A tryptophan stands out on one helix of the target, a bacterial YbaK/aminoacyl-tRNA synthetase-associated domain-containing protein. The site runs from this helix across neighbouring strands and loops, and the binder is a 91-residue, three-helix minibinder. All structures here, and all verdicts on whether binding rises, falls or holds, are computed rather than measured.

Target sequence: MTAIPERDPSEQANPFERRDALVWRRLMEARRQKAVLAREASGGANDGVVMSRAVAVTRLLDLISTSHIDFETRSHPEPRHARHLASIWEVGLSATVRTTLMSMDGRPVLVAVPADRKIDALGVRARTGTSTISVLRGDRGVGRVGWEGMEGQPGALPCVPEMFGASLLIDPELTDAGPIVVGLGDGQSLRCDGLQFAEALGATVIRCVGRTRLLSQGGMVDDPPH

Starting binder: DDDDDDDDDDYREFEKISKIQDIMLDIVSLFEELMGAEDEEEYRRLLRKIKKGMRKLERYEDFIDEYEEFEEAFRLFLRKLRRAERRMRRR

In silico complex, binder last:
């Protein structure tokens, strides 16, 4: 076999050949990024927490206050899920924030969605131009970003981007909801206008959800047909 | 309380996405090695490895079909595999 394989004539001028070339290039870039990230990770381990929760929450509340945003905070037992947070505030799931920490091209990113929504991770990847994604959780991977006290429940993370050195993506259903409820960790939470929250934190407002809603008792539901 | 499994569905989905992507990137590497194979024995060995990777992806076929990006990659691999098999048979 030669170093360069002979070209198959059936590959020329084929619309699938052009699409295939784009798909291949995307896969090659994803592999290149994964290799870069692997080399960077071997340079040192960290748990991903770059600021204590207490300090990060203080800075977040100072930011909201200096932005002249009306807000309310509450102290309560630490919720296990975002839906328990909704119960504490007696508000709907669609106005309660569920937060997940993702790695997008090696960068930590918090993704905020309504508590009754499922994250569309591949859609988020495509809309942000991200080559690789992974979800950080309470095992080895999430432990690297300091997901303590929230193990097993990635949607219950504090929505405090500075704690993780993360940027924030927020779904427009939250910025359009009016008041939203946000977990701050350690049995604390916050209620304020969703759009003002996003603007104060410099969040990117982008579709993060698919079509499916999650039921509080489990399972999924779509609107019934007419 | 007993509803904790429903919140884990996102975890399971995200883990599947990450695993599928890793398998696909391994297949990319195998196709690159195949392009550089210098003898028929190495070519056959690499082809068998590629087929094994494709069988791993087939376990997620329903899930892959839900995501256009994954479906496109899977079809690309099938076309490359069929082309590679034709080349081997021609000798």
């Amino acid at each position: 076999m030669t170093a360069i394989p002979e070209r198959d004539p059936s590959e020329q001028a084929n619309p699938f050949e052009r699409r295939d070339a784009l798909v291949w290039r995307r896969l090659m870039e994803a592999r290149r990024q994964k290799a870069v990230l692997a080399r960077e990770a071997s340079g040192g381990a960290n748990d991903g927490v770059v600021m204590s929760r207490a300090v990060a929450v203080t800075r977040l509340l100072d930011l909201i206050s200096t932005s002249h945003i009306d807000f309310e905070t509450r102290s309560h037992p630490e919720p296990r899920h975002a839906r328990h947070l909704a119960s504490i505030w007696e508000v709907g799931l669609s106005a309660t924030v569920r937060t997940t920490l993702m790695s997008m091209d090696g960068r930590p990113v918090l993704v905020a969605v309504p508590a009754d929504r499922k994250i569309d991770a591949l859609g988020v990847r495509a809309r942000t131009g991200t080559s690789t994604i992974s979800v950080l959780r309470g095992d080895r991977g999430v432990g690297r970003v300091g997901w303590e006290g929230m193990e097993g429940q990635p949607g219950a993370l504090p929505c405090v981007p500075e704690m993780f050195g993360a940027s924030l993506l927020i779904d427009p259903e939250l910025t359009d909801a009016g008041p939203i409820v946000v977990g701050l960790g350690d049995g604390q939470s916050l209620r304020c206008d969703g759009l003002q929250f996003a603007e104060a934190l410099g969040a990117t407002v982008i579709r993060c959800v698919g079509r499916t809603r999650l039921l509080s008792q489990g399972g999924m539901v779509d609107d019934p047909p007419h | 309380d007993d509803d904790d499994d429903d919140d884990d569905d996102d975890y399971r989905e995200f883990e599947k996405i990450s695993k599928i992507q890793d398998i696909m990137l391994d297949i990319v590497s195998l196709f690159e090695e195949l392009m550089g194979a210098e003898d028929e024995e190495e070519y056959r060995r690499l082809l068998r490895k590629i087929k094994k990777g494709m069988r791993k992806l087939e376990r997620y076929e329903d899930f892959i079909d839900e995501y256009e990006e994954f479906e496109e990659a899977f079809r690309l691999f099938l076309r490359k595999l069929r082309r590679a098999e034709r080349r081997m048979r021609r000798r």

Every edit is to the binder. Each variant is built on and compared with the reference, the best design so far.

## Variant 1

Asparagine in place of Asp10, tryptophan in place of Tyr11, valine in place of Ile17 and leucine in place of Val28 are together a large predicted step backward. No reliable pose emerges. In the reference, these positions meet the target's Arg98, Arg137, Leu122 and Trp24 respectively, so lost charge and altered packing are both suspects.

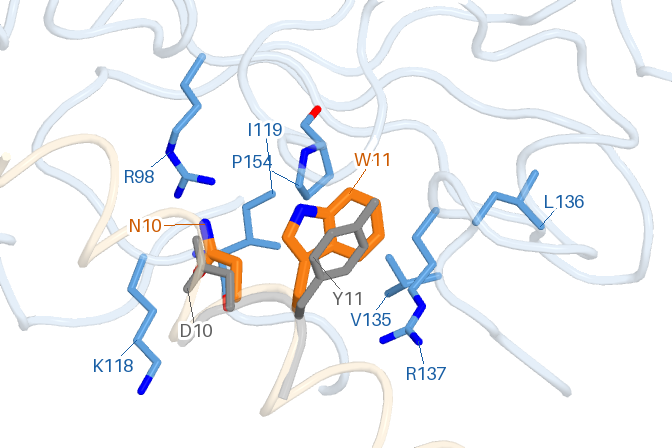
Tryptophan 11 and asparagine 10 on the reference pose near the target's Arg137 and Arg98, with old side chains gray, new ones orange and target residues blue. These views use one predicted model apiece and draw its polar contacts as dashes; a bond that most other predictions lack is treated as absent in the text.

## Variant 2

Methionine in place of Val28, alanine in place of Tyr43 and glutamate in place of Leu76 sharply lower predicted affinity. The placement becomes uncertain. Val28 and Leu76 normally pack against the target's Trp24, and a glutamate at 76 would face hydrophobic surface and the like charge of target Asp20.

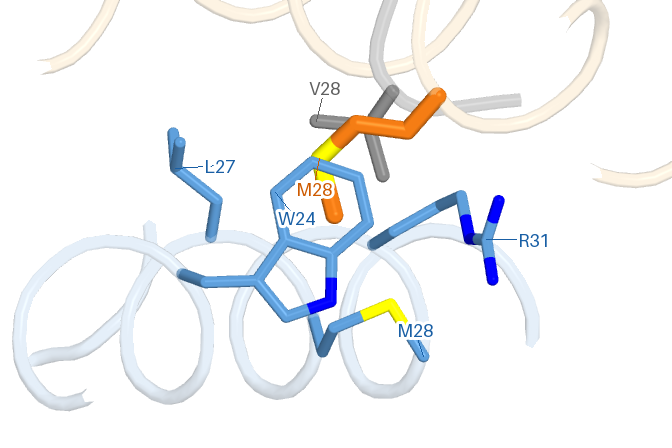
Methionine 28 on the reference pose, by the target's Trp24 and Leu27.

## Variant 3

With glutamate in place of Asp4 and glutamine in place of Glu72, the variant is expected to keep the reference's affinity. Glu4 gains a salt bridge to target Arg80, while Gln72 gives up one to target Arg26 but still touches Val23. The two may offset each other.

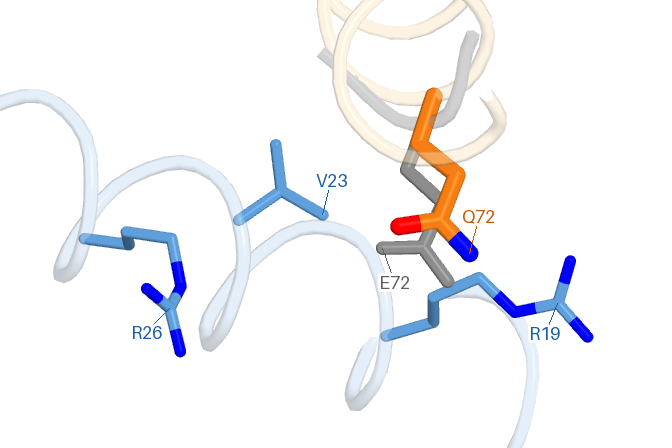
Glutamine 72 with the target's Arg19, Val23 and Arg26.

## Variant 4

Serine in place of Tyr11, valine in place of Phe14, phenylalanine in place of Leu25 and glycine in place of Ala37 bring neither gain nor loss in predicted binding. Ser11 hydrogen-bonds to target Arg137 instead of packing against it. Val14 keeps target Val135, and Phe25 keeps target Ala30 and Arg31. Rings at 11 and 14 appear dispensable in this combination.

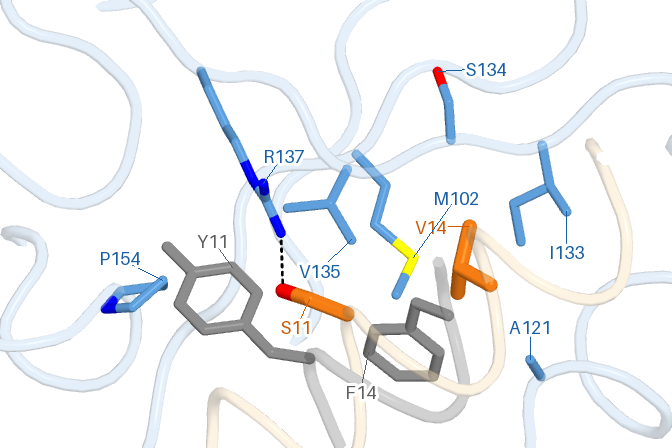
Valine 14 and serine 11 near the target's Val135 and Arg137.

## Variant 5

Glutamate in place of Asp7, phenylalanine in place of Ile17 and valine in place of Lys80 lower predicted affinity. The model cannot place this binder confidently. Asp7 normally hydrogen-bonds to target His81. A ring at 17 might crowd target Leu122 and Ile133, and valine might fall short of target Trp24, which Lys80 reaches.

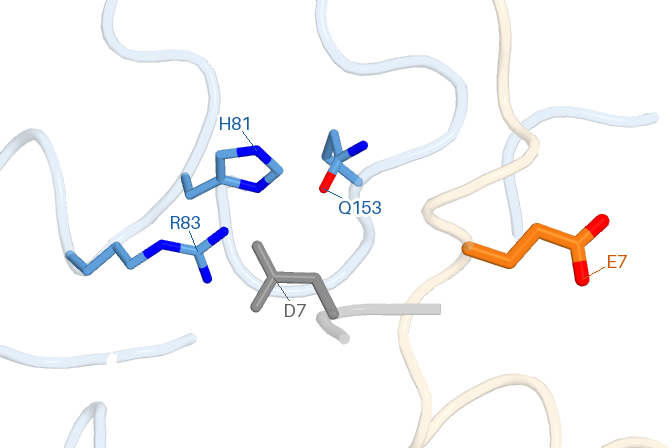
Glutamate 7 on the reference pose, near the target's His81 and Arg83.

## Variant 6

A variant with glutamate in place of both Asp7 and Phe14, asparagine in place of Glu72 and histidine in place of Arg83 is expected to lose much affinity. Its pose is unresolved. Phe14 ordinarily sits against the target's Ile119, Ala121 and Val135, where burying a carboxylate would plausibly be costly.

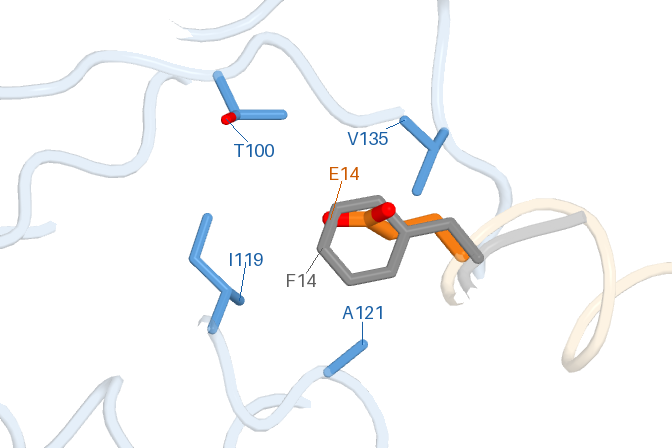
Glutamate 14 on the reference pose, facing the target's Thr100, Ile119, Ala121 and Val135.

## Variant 7

Asparagine in place of Ser29, glutamate in place of Leu34 and phenylalanine in place of Leu76 are a step backward in modelled binding. Asn29 retains the hydrogen bond to target Arg31. Phe76 adds target Leu27 to its contacts, but the binder's Lys80 leaves Trp24. Position 34 lies off the interface, so its new charge could instead disturb the binder's fold.

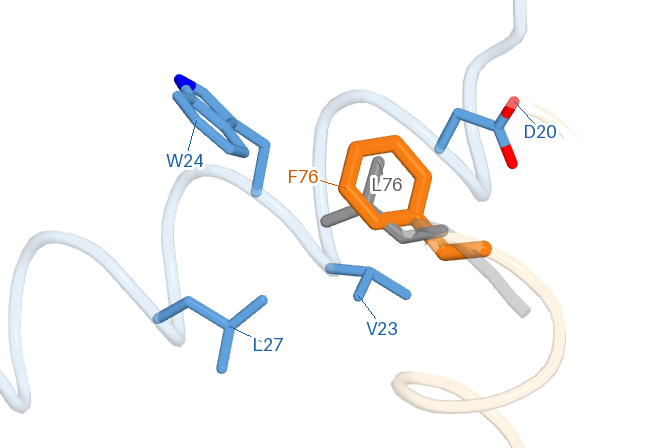
Phenylalanine 76 against the target's Asp20, Val23, Trp24 and Leu27.

## Variant 8

Glycine in place of Asp1 and leucine in place of Glu15 take predicted affinity far below baseline. No dependable complex results. The edits remove acids near the target's Arg80 and Arg137, though one salt bridge and one glancing contact hardly explain so large a drop.

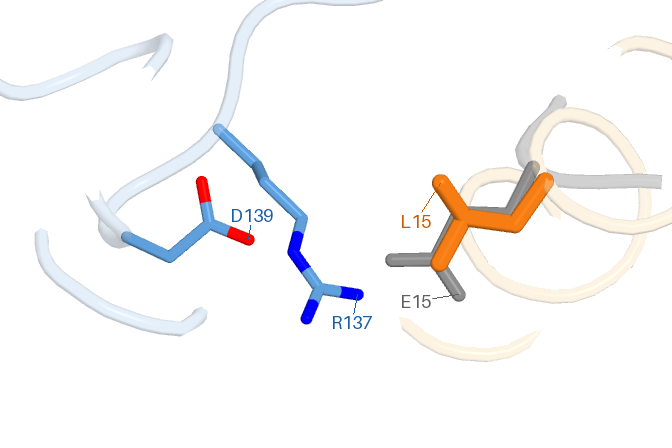
Leucine 15 on the reference pose, near the target's Arg137 and Asp139.

## Variant 9

With tyrosine in place of Asp22, valine in place of Tyr67 and glutamine in place of Arg87, a heavy loss of affinity is expected. The binder finds no convincing position. The reference's salt bridge from Asp22 to target Lys34 and its packing of Tyr67 on target Leu122 are both at stake.

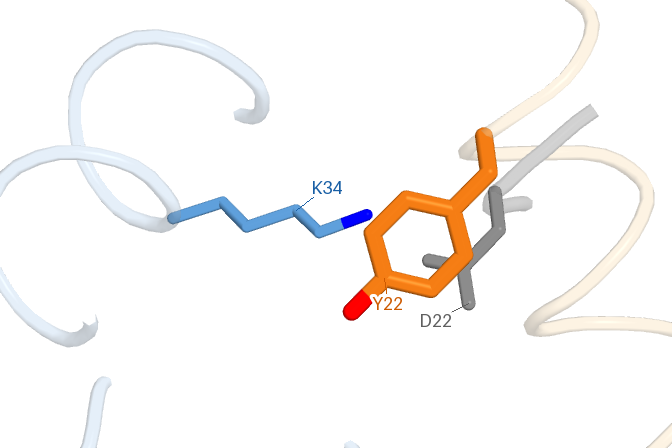
Tyrosine 22 on the reference pose, beside the target's Lys34.

## Variant 10

Glutamate in place of both Asp10 and Asp22 improves predicted binding. Glu10 keeps the salt bridge to target Arg98 and adds a hydrogen bond to the backbone of Ile119, probably through its extra reach. Glu22 loses the bridge to target Lys34, making position 10 the likelier contributor. This variant becomes the reference.

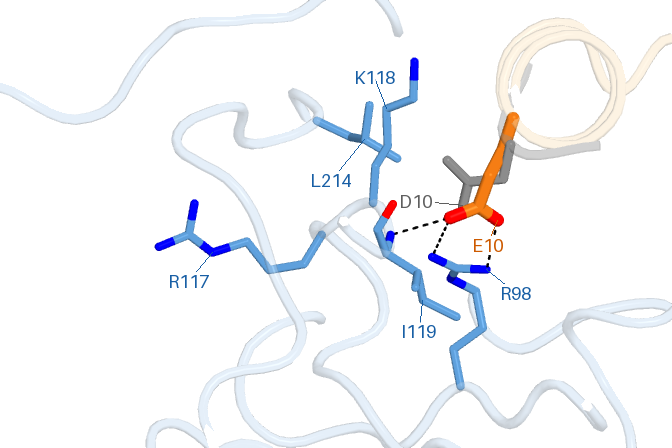
Glutamate 10 with the target's Arg98, Lys118 and Ile119.

## Variant 11

Proline in place of Asp6, glycine in place of both Asp8 and Ser18, and leucine in place of Phe14 raise predicted affinity. Pro6 trades a salt bridge with target Arg83 for packing, and Leu14 keeps target Met102 and Val135. The binder's Asp7 now pairs with target Arg98, and its Gln21 hydrogen-bonds to the backbone of target Ile133. Smaller side chains may let the first helix settle against the strands. All four edits carry forward.

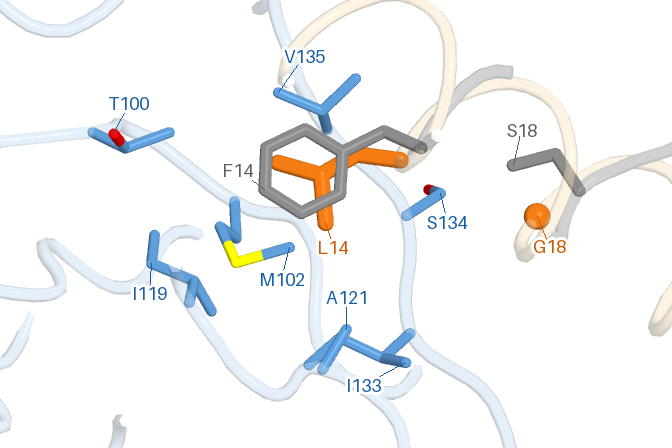
Leucine 14 and glycine 18 by the target's Met102, Ile133 and Val135.

## Variant 12

The variant with leucine in place of Tyr11, histidine in place of Phe31, serine in place of Ala73 and tyrosine in place of Arg83 is expected to bind far more weakly. The pose shifts. Leu11 only grazes target Val135, Arg137 and Pro154, and binder positions 31 and 76 both leave target Trp24. Since serine was tolerated at 11, the disruption around Trp24 may matter more.

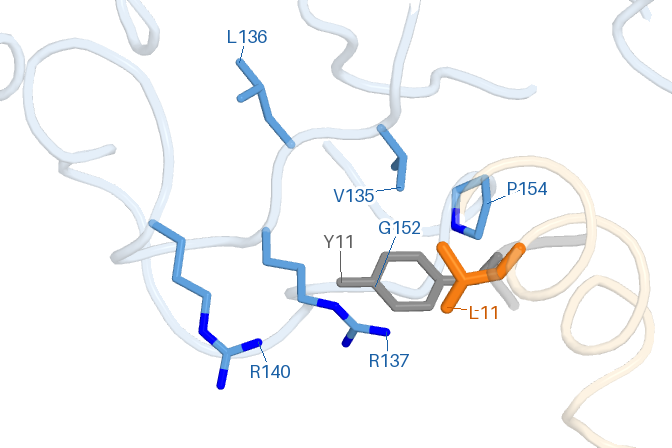
Leucine 11 near the target's Val135, Arg137 and Pro154.

## Variant 13

Glycine in place of Asp1 and glutamate in place of Asp7 leave predicted binding level. Asp1 has little contact to lose by now, and Glu7 swaps a salt bridge with target Arg98 for one with target Arg83. This hints that the accompanying edits drove the losses in variants 5, 6 and 8, although the reference has since changed.

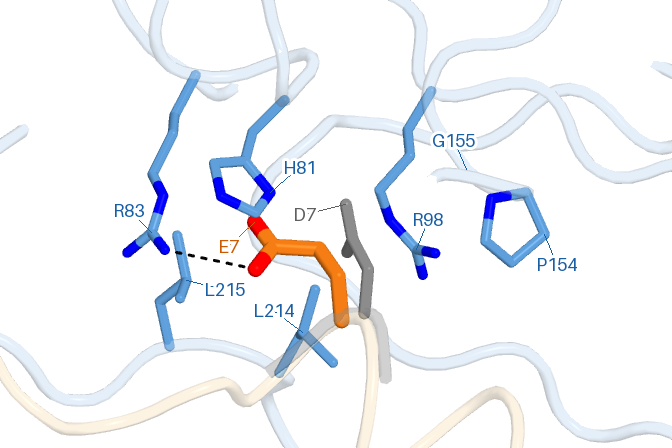
Glutamate 7 among the target's His81, Arg83 and Arg98.

## Variant 14

Leucine in place of Val28 and arginine in place of Glu69 greatly lower predicted affinity. Arg69 loses the salt bridge to target Arg125, which would repel it. Leu28 still touches target Trp24 and Leu27, but the binder moves, and its Leu76 and Arg79 part from target Trp24 and Asp20. Each variant enlarging position 28 fares badly, though always alongside other edits.

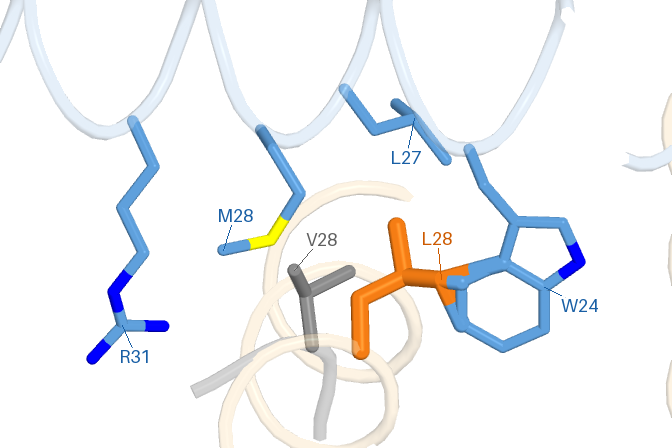
Leucine 28 against the target's Trp24, Leu27 and Met28.

## Variant 15

With glutamine in place of Asp1, valine in place of Glu40 and tyrosine in place of Glu69, the variant is expected to gain affinity. Tyr69 replaces the salt bridge to target Arg125 with packing on Arg26, Leu122 and Arg125, plus a backbone hydrogen bond with Arg26. The binder's Glu72 also pairs with that Arg26. Gln1 and Val40 make little or no contact, so the ring probably helps most. This is the new reference.

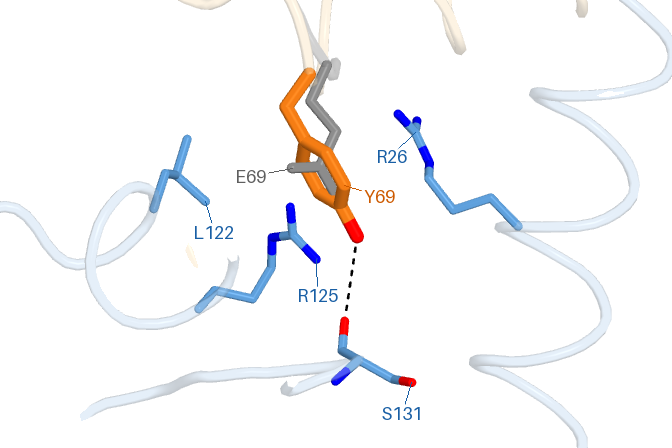
Tyrosine 69 among the target's Arg26, Leu122 and Arg125.

## Variant 16

Serine in place of Asp4 and isoleucine in place of Asp39 are a major setback for predicted binding. The binder repositions, losing the contacts of Tyr11 with target Arg137 and of Glu13 with target Lys118. Asp4 only brushes target Arg80 and Asp39 has no lasting contact, so the interface offers no clear explanation.

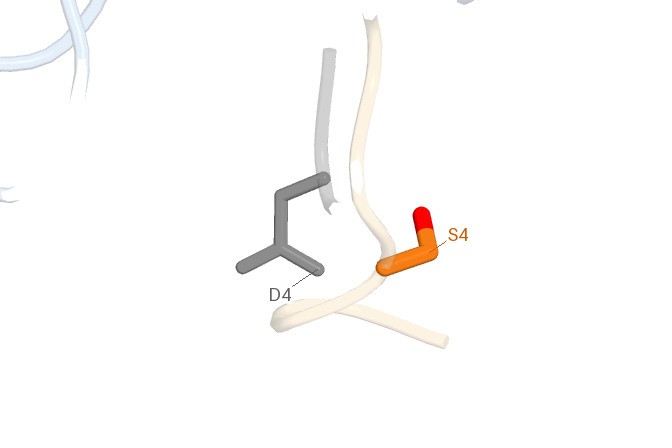
Serine 4, with the old binder laid onto the new pose.

## Variant 17

Lysine in place of both Phe77 and Arg79 drops predicted affinity well below baseline. Position 77 moves from target Leu27 to Trp24, and Lys79 fails to keep the salt bridge to target Asp20. The binder's first helix also loses packing on target Ala30 and Arg31. Putting a charge at hydrophobic position 77 may unsettle the whole pose.

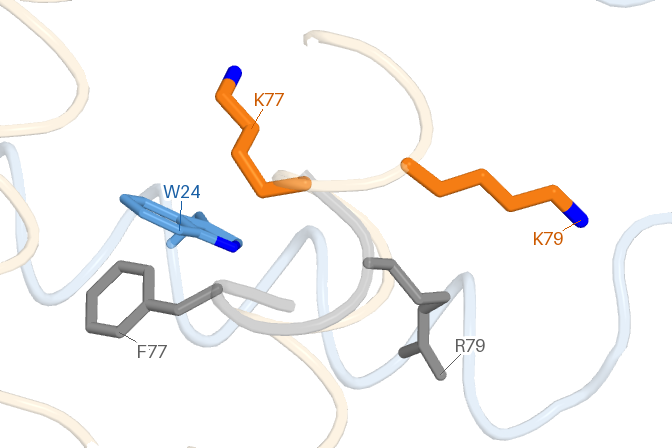
Lysines 77 and 79 with the target's Trp24, the old binder laid onto the new pose.

## Variant 18

With serine in place of Asp5, arginine in place of Asp9 and arginine in place of Glu38, affinity is expected to hold. None of these positions steadily contacts the target before or after, which may be why even charge reversals are tolerated. The reference stands.

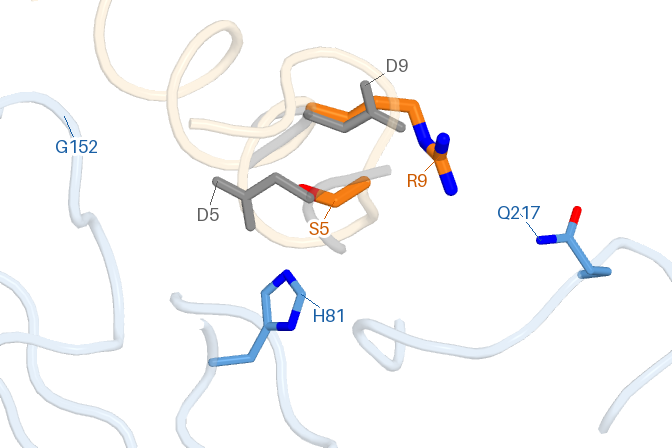
Serine 5 and arginine 9, with the target's His81, Gly152 and Gln217.

## What the target wants

The best design is variant 15, which also carries the edits of variants 10 and 11. It has a confidently modelled interface and is predicted to bind far better than the start.

Final binder: QDDDDPDGDEYRELEKIGKIQEIMLDIVSLFEELMGAEDVEEYRRLLRKIKKGMRKLERYEDFIDEYEYFEEAFRLFLRKLRRAERRMRRR

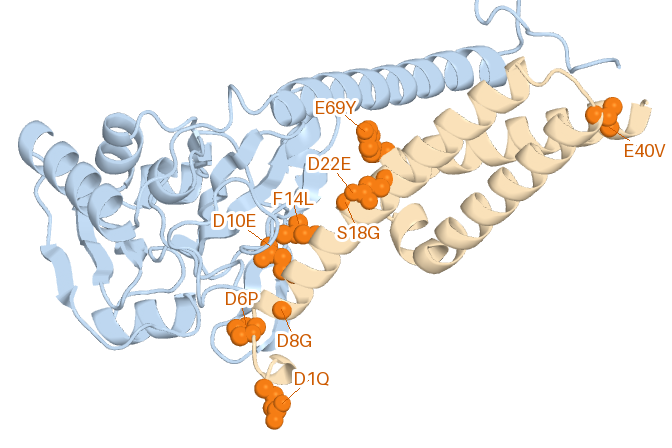
The final complex, target pale blue and binder pale orange, with side chains that differ from the start as orange spheres.

The predictions favor a hydrophobic cluster of binder Val28, Phe31, Leu76 and Phe77 around the target's Trp24 and Leu27. Salt bridges flank it, from binder Glu32, Glu72 and Arg79 to target Arg31, Arg26 and Asp20 respectively. At binder position 69, they favor tyrosine lying against target Arg26, Leu122 and Arg125.

Toward the strands, they favor glutamate at binder position 10, reaching target Arg98 and the Ile119 backbone. They also favor a hydrophobic residue such as leucine at 14 against target Val135, and Gln21 bonded to the target's Ile133 backbone.

They disfavor designs with charge at binder positions 14, 76 or 77, arginine at 69, or more bulk at 28 or 76. Every variant combines edits, so these preferences remain inferences, and even edits with little target contact can accompany a large predicted loss.